# Mutational analysis of a minibinder against a STAS domain-containing protein

The target was a STAS domain-containing protein from Nocardioides.

Target sequence: MGEGIRIGLDVAVETLPRHTVLRLAGEVDLAEVAAVRRAALAAVASGRDVVVDLGEVTFVDACGLATIVAVRRAVRAAGLACAVVAPSRVVRRVAALTRSEAALGWDLPARRRSRPVHRRWPSRRHEHPLHSRQPLRLLGS

Starting binder sequence: MFFFFFLNSSESEKEFQKLFREFFEQIDKLEKKFAGGGDAEKLFEKIEKKLRKFHKKFNKLIKELQ

Folding the sequences together gives this model.
């Protein structure tokens, strides 16, 4: 059953000053693993944290989702942070059915935009009992 | 996209989730083995191997559910 509008996968790697964006567009499945691997290697070689942008992914099967998870893990093995962002409704549904959200970093306990933890940011614990001006931990220790 | 992974039974869903969990564990072990600057190309090669095995197991499970 052909949907008639499949165009395969386009992969782009864009290196920005603080991040490299690995953008996937189209259909992510097993046939595309080699292209995704080459792009992920290039992103890792940039030495910057990586953002995997799924905003133009129109289809993903189980192997495609597994590939995206594997990319995130490989980037992390290189010592870089990896965020997987902009999933479509279809991608989110496949991730939920396979319980892959944590592996994709979508169900982390500490969300970045959430509020600071419990005022771990002392307003000014400076000179507390240590020494004079020790600006080492303005936020929470 | 008629029905991807939600065949109408919780047993089927558990089998798929188990397959994904096992795959994630294998990839996590590779991540740990290569942590600290291992050969990234070799890491991706091993990941691709695991993906192909995962694909075969996934297709077999799909056929068993039909």
């Amino acid at each position: 059953m052909g949907e008639g509008i499949r165009i395969g996968l386009d992969v782009a790697v864009e290196t920005l000053p603080r991040h490299t964006v690995l953008r996937l567009a189209g259909e992510v499945d097993l046939a595309e693993v080699a292209a995704v691997r080459r792009a992920a290697l290039a992103a890792v070689a940039s030495g910057r944290d990586v953002v995997v942008d799924l905003g133009e992914v129109t289809f993903v099967d189980a192997c495609g989702l597994a590939t995206i998870v594997a990319v995130r893990r490989a980037v992390r093995a290189a010592g870089l942070a990896c965020a997987v962002v902009a999933p479509s409704r279809v991608v989110r549904r496949v991730a939920a059915l396979t319980r892959s959200e944590a592996a994709l970093g979508w169900d982390l306990p500490a969300r970045r935009r959430s509020r600071p933890v419990h005022r771990r940011w002392p307003s000014r614990r400076h000179e507390h009992p240590l020494h004079s001006r020790q600006p080492l931990r303005l936020l929470g220790s | 996209m008629f029905f991807f992974f939600f065949l109408n039974s919780s047993e089927s869903e558990k089998e798929f989730q188990k397959l994904f969990r096992e795959f994630f564990e294998q990839i996590d072990k590779l991540e740990k083995k290569f942590a600290g600057g291992g050969d990234a190309e070799k890491l991706f090669e091993k990941i691709e191997k695991k993906l192909r095995k995962f694909h075969k197991k996934f297709n077999k499970l799909i056929k068993e559910l039909q």

Every structure and outcome described here was predicted by computation, and none was measured.

1. The binder mutant A40Q performed on a par with the starting design in silico, which remained the current lead. On the binder's third helix, alanine had grazed target L41. Glutamine also reached toward target V44, A74, A77 and A78, but these contacts were all faint and apparently added little.

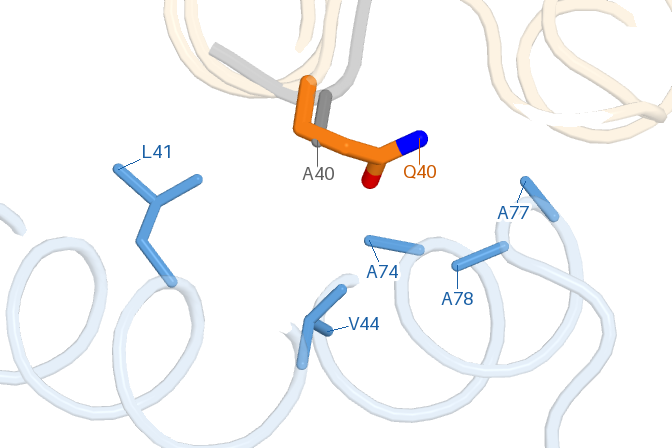
A40Q near target L41, V44, A74, A77 and A78, with the old side chain in gray, the new one in orange and target residues in blue. Here and below, any dashes link polar atoms that lie close in one sampled model; some don't hold up in repeat predictions, and the text doesn't count them.

2. Combining F24W, F34M, A40R and E45Y gave a mutant that greatly underperformed the current lead. On the second helix, binder F24 had rested against target V69, S100 and A103, whereas the other three positions were peripheral. The mutant could not be placed reliably on the target. Tryptophan may have been too bulky at position 24, but its effect was not isolated.

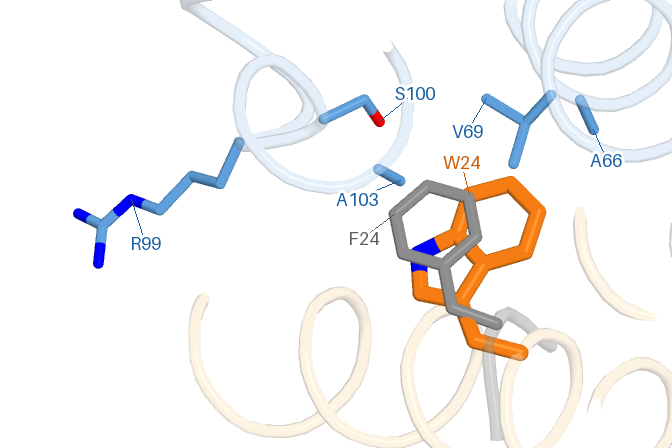
F24W with target A66, V69, R99, S100 and A103.

3. Q17E, on the second helix, underperformed in silico. Binder Q17 had lain against target T98 and R99, hydrogen bonding to R99 and the backbone of L97. Glutamate has a similar shape but is charged and lacks the amide's hydrogen bond donor. Loss of the backbone bond is a plausible cause, although the mutant's binding geometry was too uncertain to confirm it.

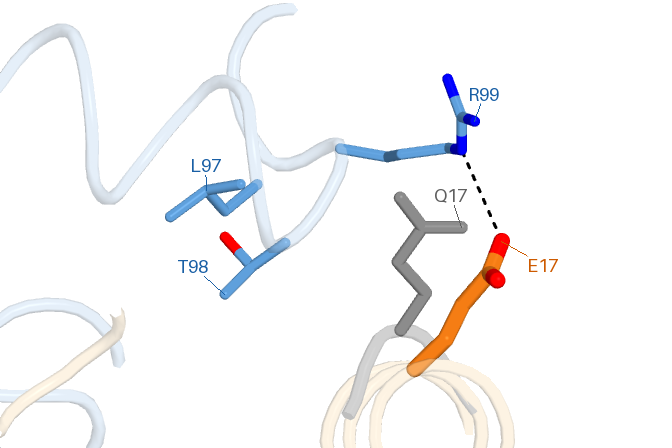
Q17E with target L97, T98 and R99.

4. M1L left performance essentially unchanged. The binder's N-terminal methionine had only brushed target V90, and leucine made no consistent contact, so there seemed to be little to lose.

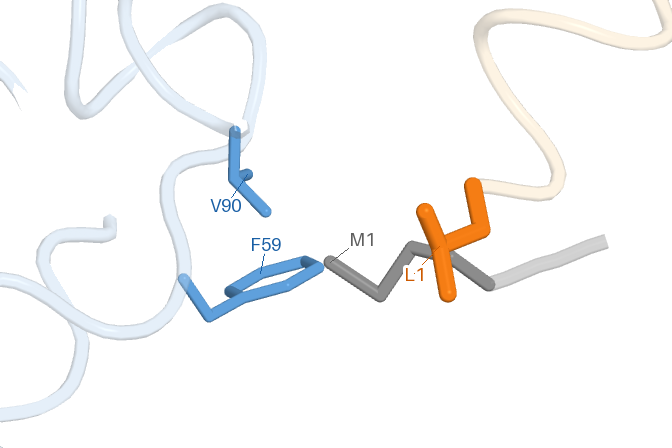
M1L with target F59 and V90.

5. The mutant carrying E31M, F44W, L51R and H55I underperformed by a wide margin. Binder E31 had formed salt bridges with target R73 and R76. On the third helix, binder F44 had covered target R37, A40, L41 and A74, binder L51 had met target V33, A66 and T67, and binder H55 had met target L30 and C63. No dependable complex was predicted for the mutant. Removing the salt bridges and pushing arginine into a largely nonpolar site were both possible causes.

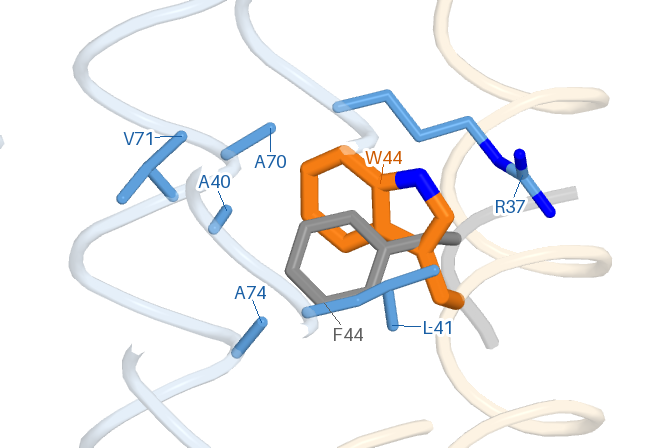
F44W with target R37, A40, L41, A70, V71 and A74.

6. With F5L, the binder roughly matched the current lead. Neither side chain at this first-helix position engaged the target consistently, which probably explains the tolerance.

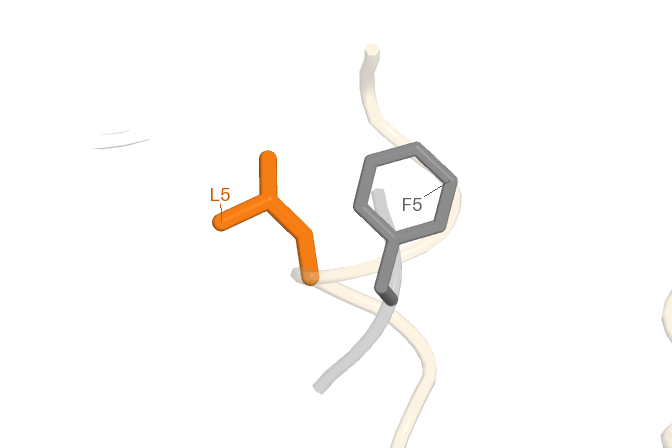
F5L, with the old binder overlaid on the new pose and no target residue near enough to draw.

7. Together, F4L, I27L, D28E and R52Y outperformed the starting design in silico, and this mutant became the current lead. Binder F4 had only skimmed target F59, whereas L4 settled against target V94 and L97. Binder L27 kept isoleucine's contact with target R73 and added V69 and A70. Binder E28 lay against target R73 without the salt bridge that D28 had made, and binder Y52 reached target L30 where arginine had found no lasting partner. Broader nonpolar contact may account for the gain, though no single mutation could be credited.

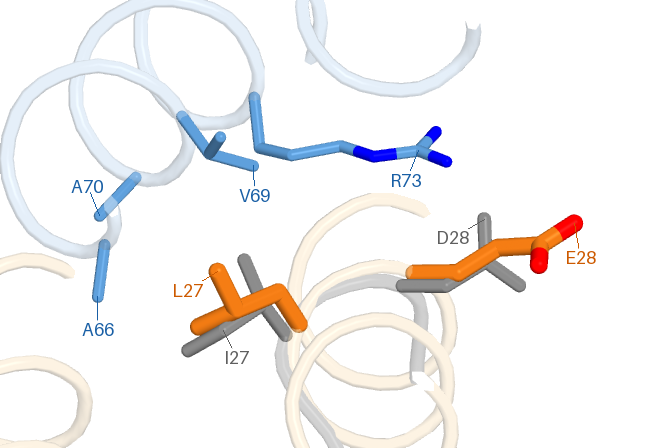
I27L and D28E with target A66, V69, A70 and R73.

8. The combination of F3Y, L7Y, L27F and A35S severely underperformed the current lead. Binder Y3 gained a contact with target D61, position 7 stayed clear of the target, and loop position 35 remained at the edge of target A77. Binder F27 still met target A70 and R73 but lost V69. The rigid ring may have fitted this site less well than leucine, although the other mutations could have contributed.

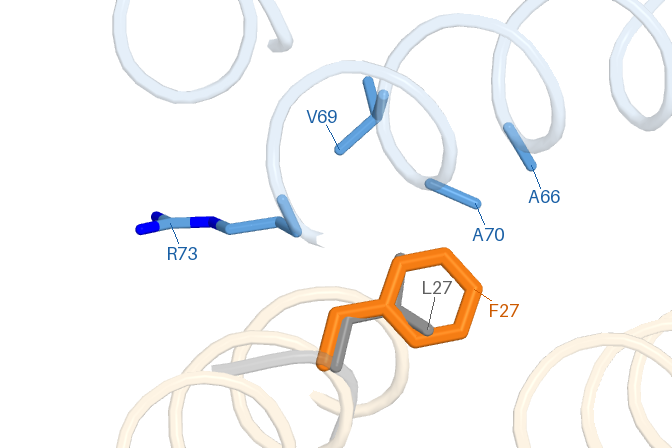
L27F with target A66, V69, A70 and R73.

9. F23Y, on the second helix, outperformed the current lead by a large margin and was carried forward. The ring stayed against target A66, and the added hydroxyl formed a hydrogen bond to that residue's backbone. Elsewhere, binder L51 gained contact with target L30, while binder L4 lost target V94. The predicted benefit most likely came from adding a directional bond without giving up the ring's packing.

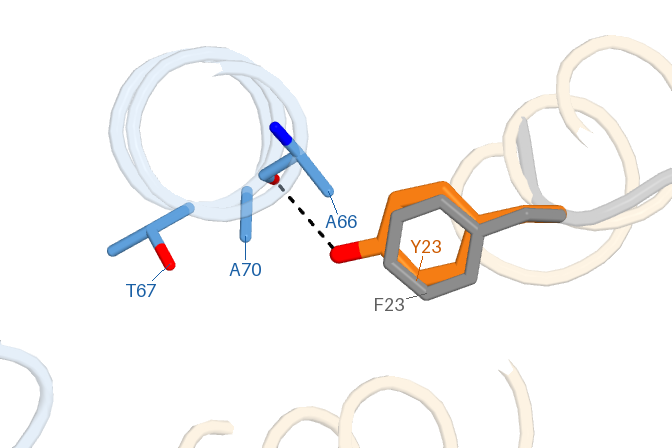
F23Y with target A66, T67 and A70.

10. At the neighboring position, F24H underperformed in silico. Histidine retained the contacts with target V69, S100 and A103 and even hydrogen bonded to S100, but the backbone hydrogen bonds from binder G36 and G37 to target A77 disappeared. The smaller, more polar ring may have suited this partly nonpolar patch less well and altered how the binder sat.

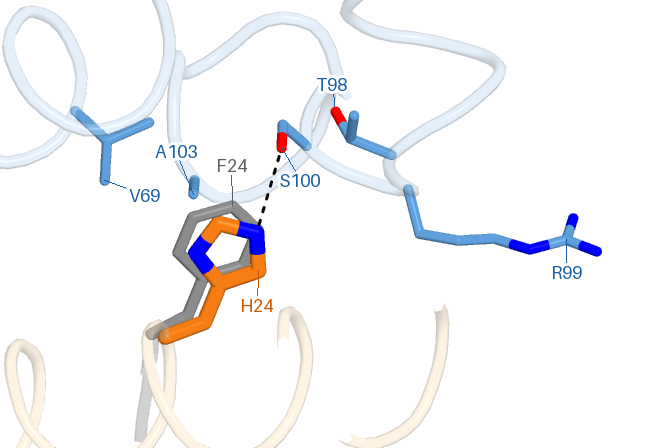
F24H with target V69, T98, R99, S100 and A103.

11. The M1S mutant was comparable to the current lead. Binder M1 by now rested on target F59, and serine gave up that contact, suggesting that it contributed little.

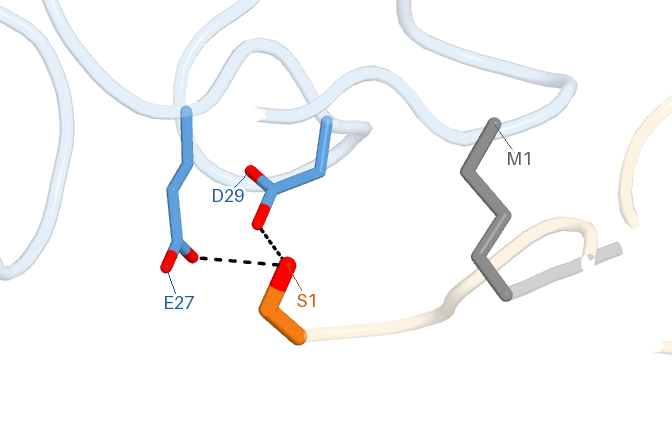
M1S with target E27 and D29, the old binder overlaid on the new pose.

12. F2L made no appreciable difference in silico. Neither phenylalanine nor leucine held a contact with the target from this position in the binder's N-terminal loop.

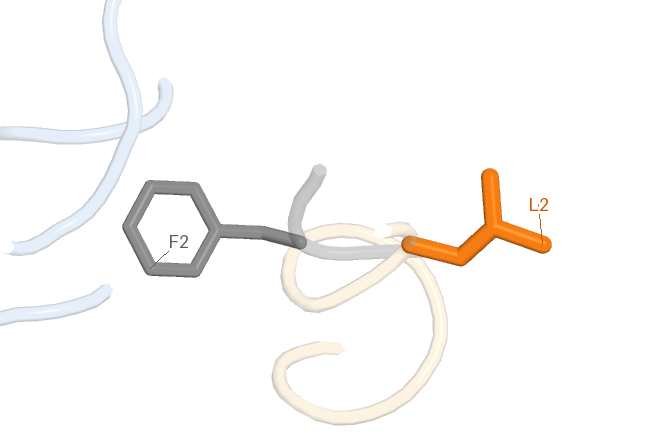
F2L, with the old binder overlaid on the new pose and no target residue within drawing range.

13. Introduced together, F20T, Y23F, E31D and F34A underperformed heavily. Binder F20 had pressed against target A62 and T98, binder Y23 had bonded to the backbone of target A66, and binder E31 had paired with target R73 and R76. Binder F34 had merely grazed target A77. The mutant's placement was uncertain, so its contacts could not be assessed. Reversing the favorable F23Y mutation probably contributed, and the shorter side chains at positions 20 and 31 may have fallen short of their partners.

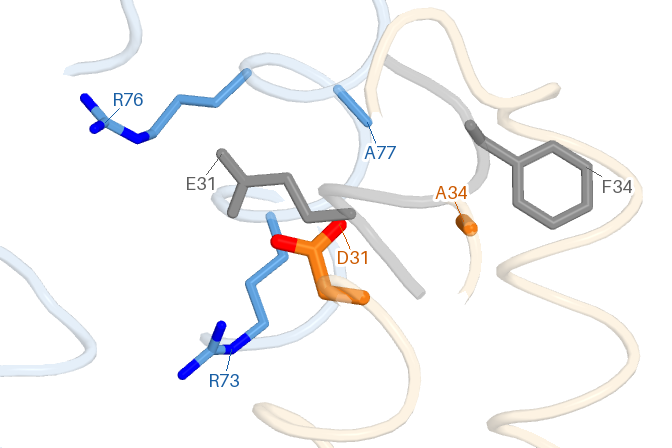
E31D and F34A with target R73, R76 and A77.

14. E48H, on the third helix, performed about as well as the current lead, which was retained. Glutamate had contacted target V33 and formed a salt bridge with target R37. Histidine scarcely reached either, and binder L51 lost target L30, with no evident cost.

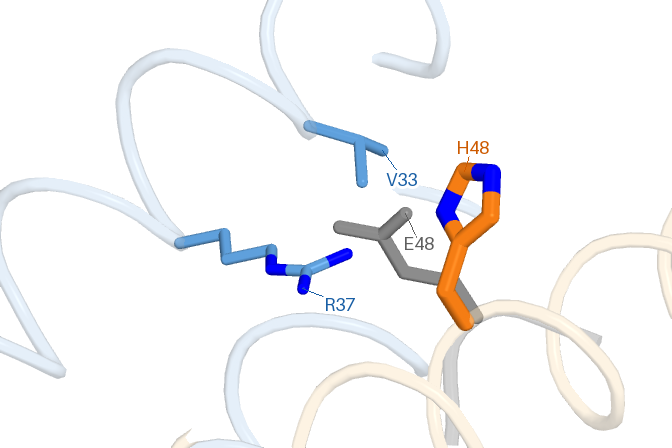
E48H with target V33 and R37.

15. The charge reversal E48K also came out level, and glutamate was kept. Lysine made no persistent target contact, and binder L51 again lost target L30. Both substitutions suggested that the salt bridge to target R37 was dispensable, perhaps because water competes well for charges at the edge of an interface.

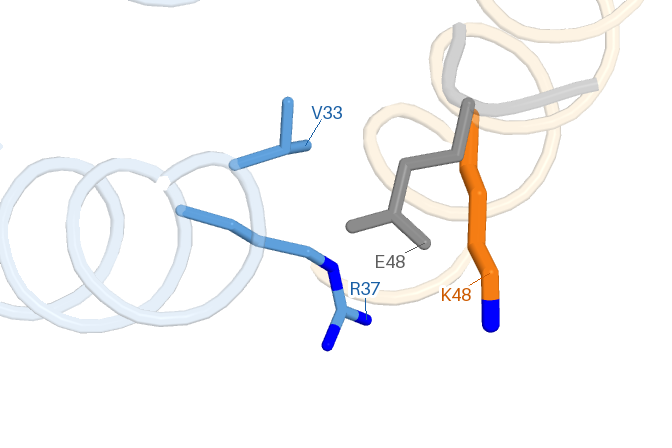
E48K with target V33 and R37.

16. With F20K, the binder underperformed the current lead. Lysine exchanged the ring's packing against target A62 and T98 for hydrogen bonds to the backbone of target T98 and R99. Binder F16 and L51 gained contacts with target T98 and T67, respectively. However, binder Q17 lost its bond to target L97, and binder F24 and E31 lost their packing against target S100 and R76, respectively. The new bonds apparently could not make up for the missing hydrophobic ring and the disturbance along the second helix.

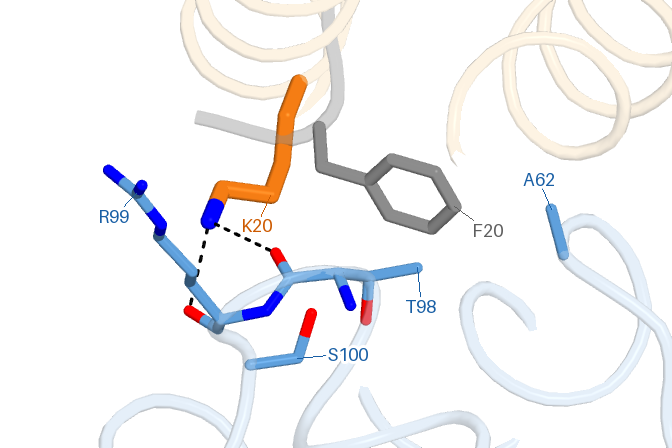
F20K with target A62, T98, R99 and S100.

17. F44W alone outperformed the current lead in silico and was adopted. Tryptophan preserved the contacts with target R37, A40, L41 and A74 and extended to A70 and V71, so the larger ring appeared to fill the space between two target helices more completely. The poor result of mutant 5 therefore probably arose from its other mutations, although that mutant was built on a different parent.

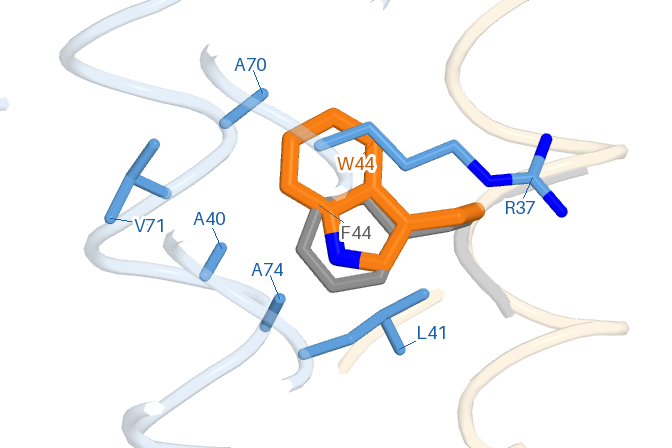
F44W with target R37, A40, L41, A70, V71 and A74.

18. F3Y performed much like the current lead and was not kept. Binder F3 now lay against target D61, A62 and V94, while tyrosine met target V94 and L97, seemingly an even exchange. This made F3Y a less likely cause of the decline in mutant 8, though the background had changed.

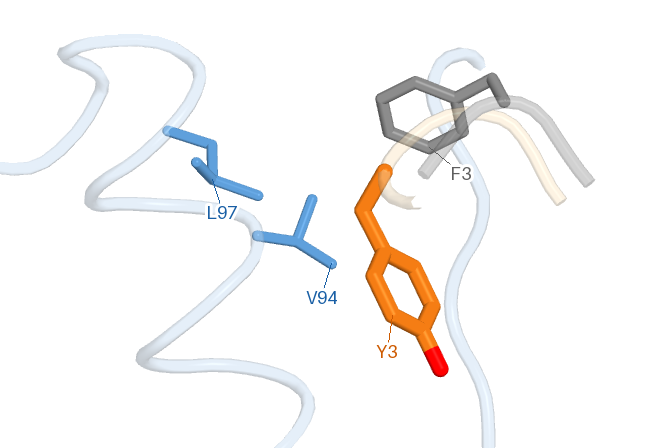
F3Y with target V94 and L97, the old binder overlaid on the new pose.

19. M1Q neither outperformed nor underperformed the current lead, and methionine stayed. Its packing against target F59 dwindled to a glancing contact with glutamine. As with leucine and serine, the identity of the binder's first residue seemed to matter little.

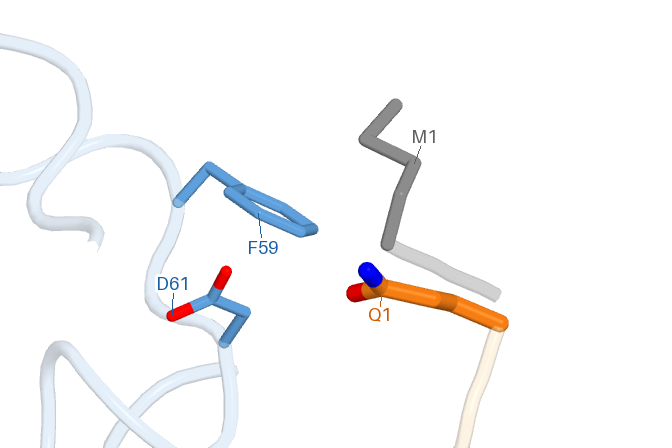
M1Q with target F59 and D61, the old binder overlaid on the new pose.

The best design overall was mutant 17, which carried F4L, F23Y, I27L, D28E, F44W and R52Y. It far outperformed the starting design in silico, and its interface was predicted with confidence.

Final binder sequence: MFFLFFLNSSESEKEFQKLFREYFEQLEKLEKKFAGGGDAEKLWEKIEKKLYKFHKKFNKLIKELQ

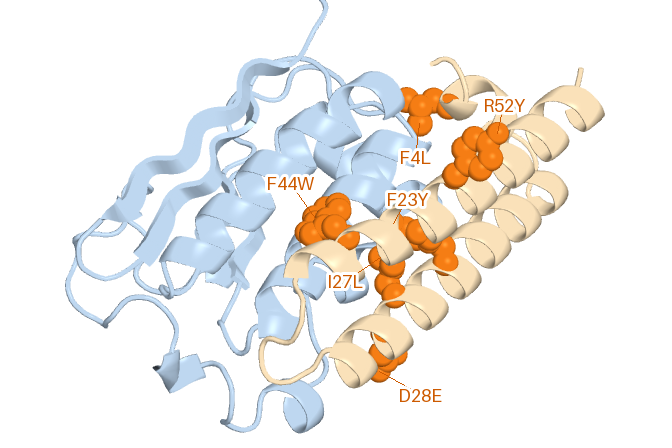
The final complex, with the target in pale blue, the binder in pale orange and the side chains that differ from the start as orange spheres.

Overall, the predictions favored a binder whose second and third helices covered the target's alanine-rich helical face, from A62 to A77, with large, mostly nonpolar side chains. The clearest preferences were for tyrosine at binder position 23, bonding to the backbone of target A66, and tryptophan at binder position 44, spanning target L41, A70, V71 and A74. Single mutants also supported keeping phenylalanine at binder positions 20 and 24, and glutamine at 17 for its bond to the backbone of target L97.

Support for binder L4, L27, E28 and Y52 applied only to the group. Binder E31, paired with target R73 and R76, and binder L51 and H55, beside target L30, were likewise changed only in combinations. Binder L43, I47, F54 and F58 extended the modelled hydrophobic surface but were never varied. Binder positions 1, 2, 3, 5, 40 and 48 tolerated the single substitutions tried.

The predictions argued against glutamate at binder position 17 and against trading the phenyl rings at 20 or 24 for polar side chains, even ones that formed new hydrogen bonds. More tentatively, they disfavored bulkier rings at binder positions 24 and 27, loss of the long acidic side chain at 31, and a positive charge at 51.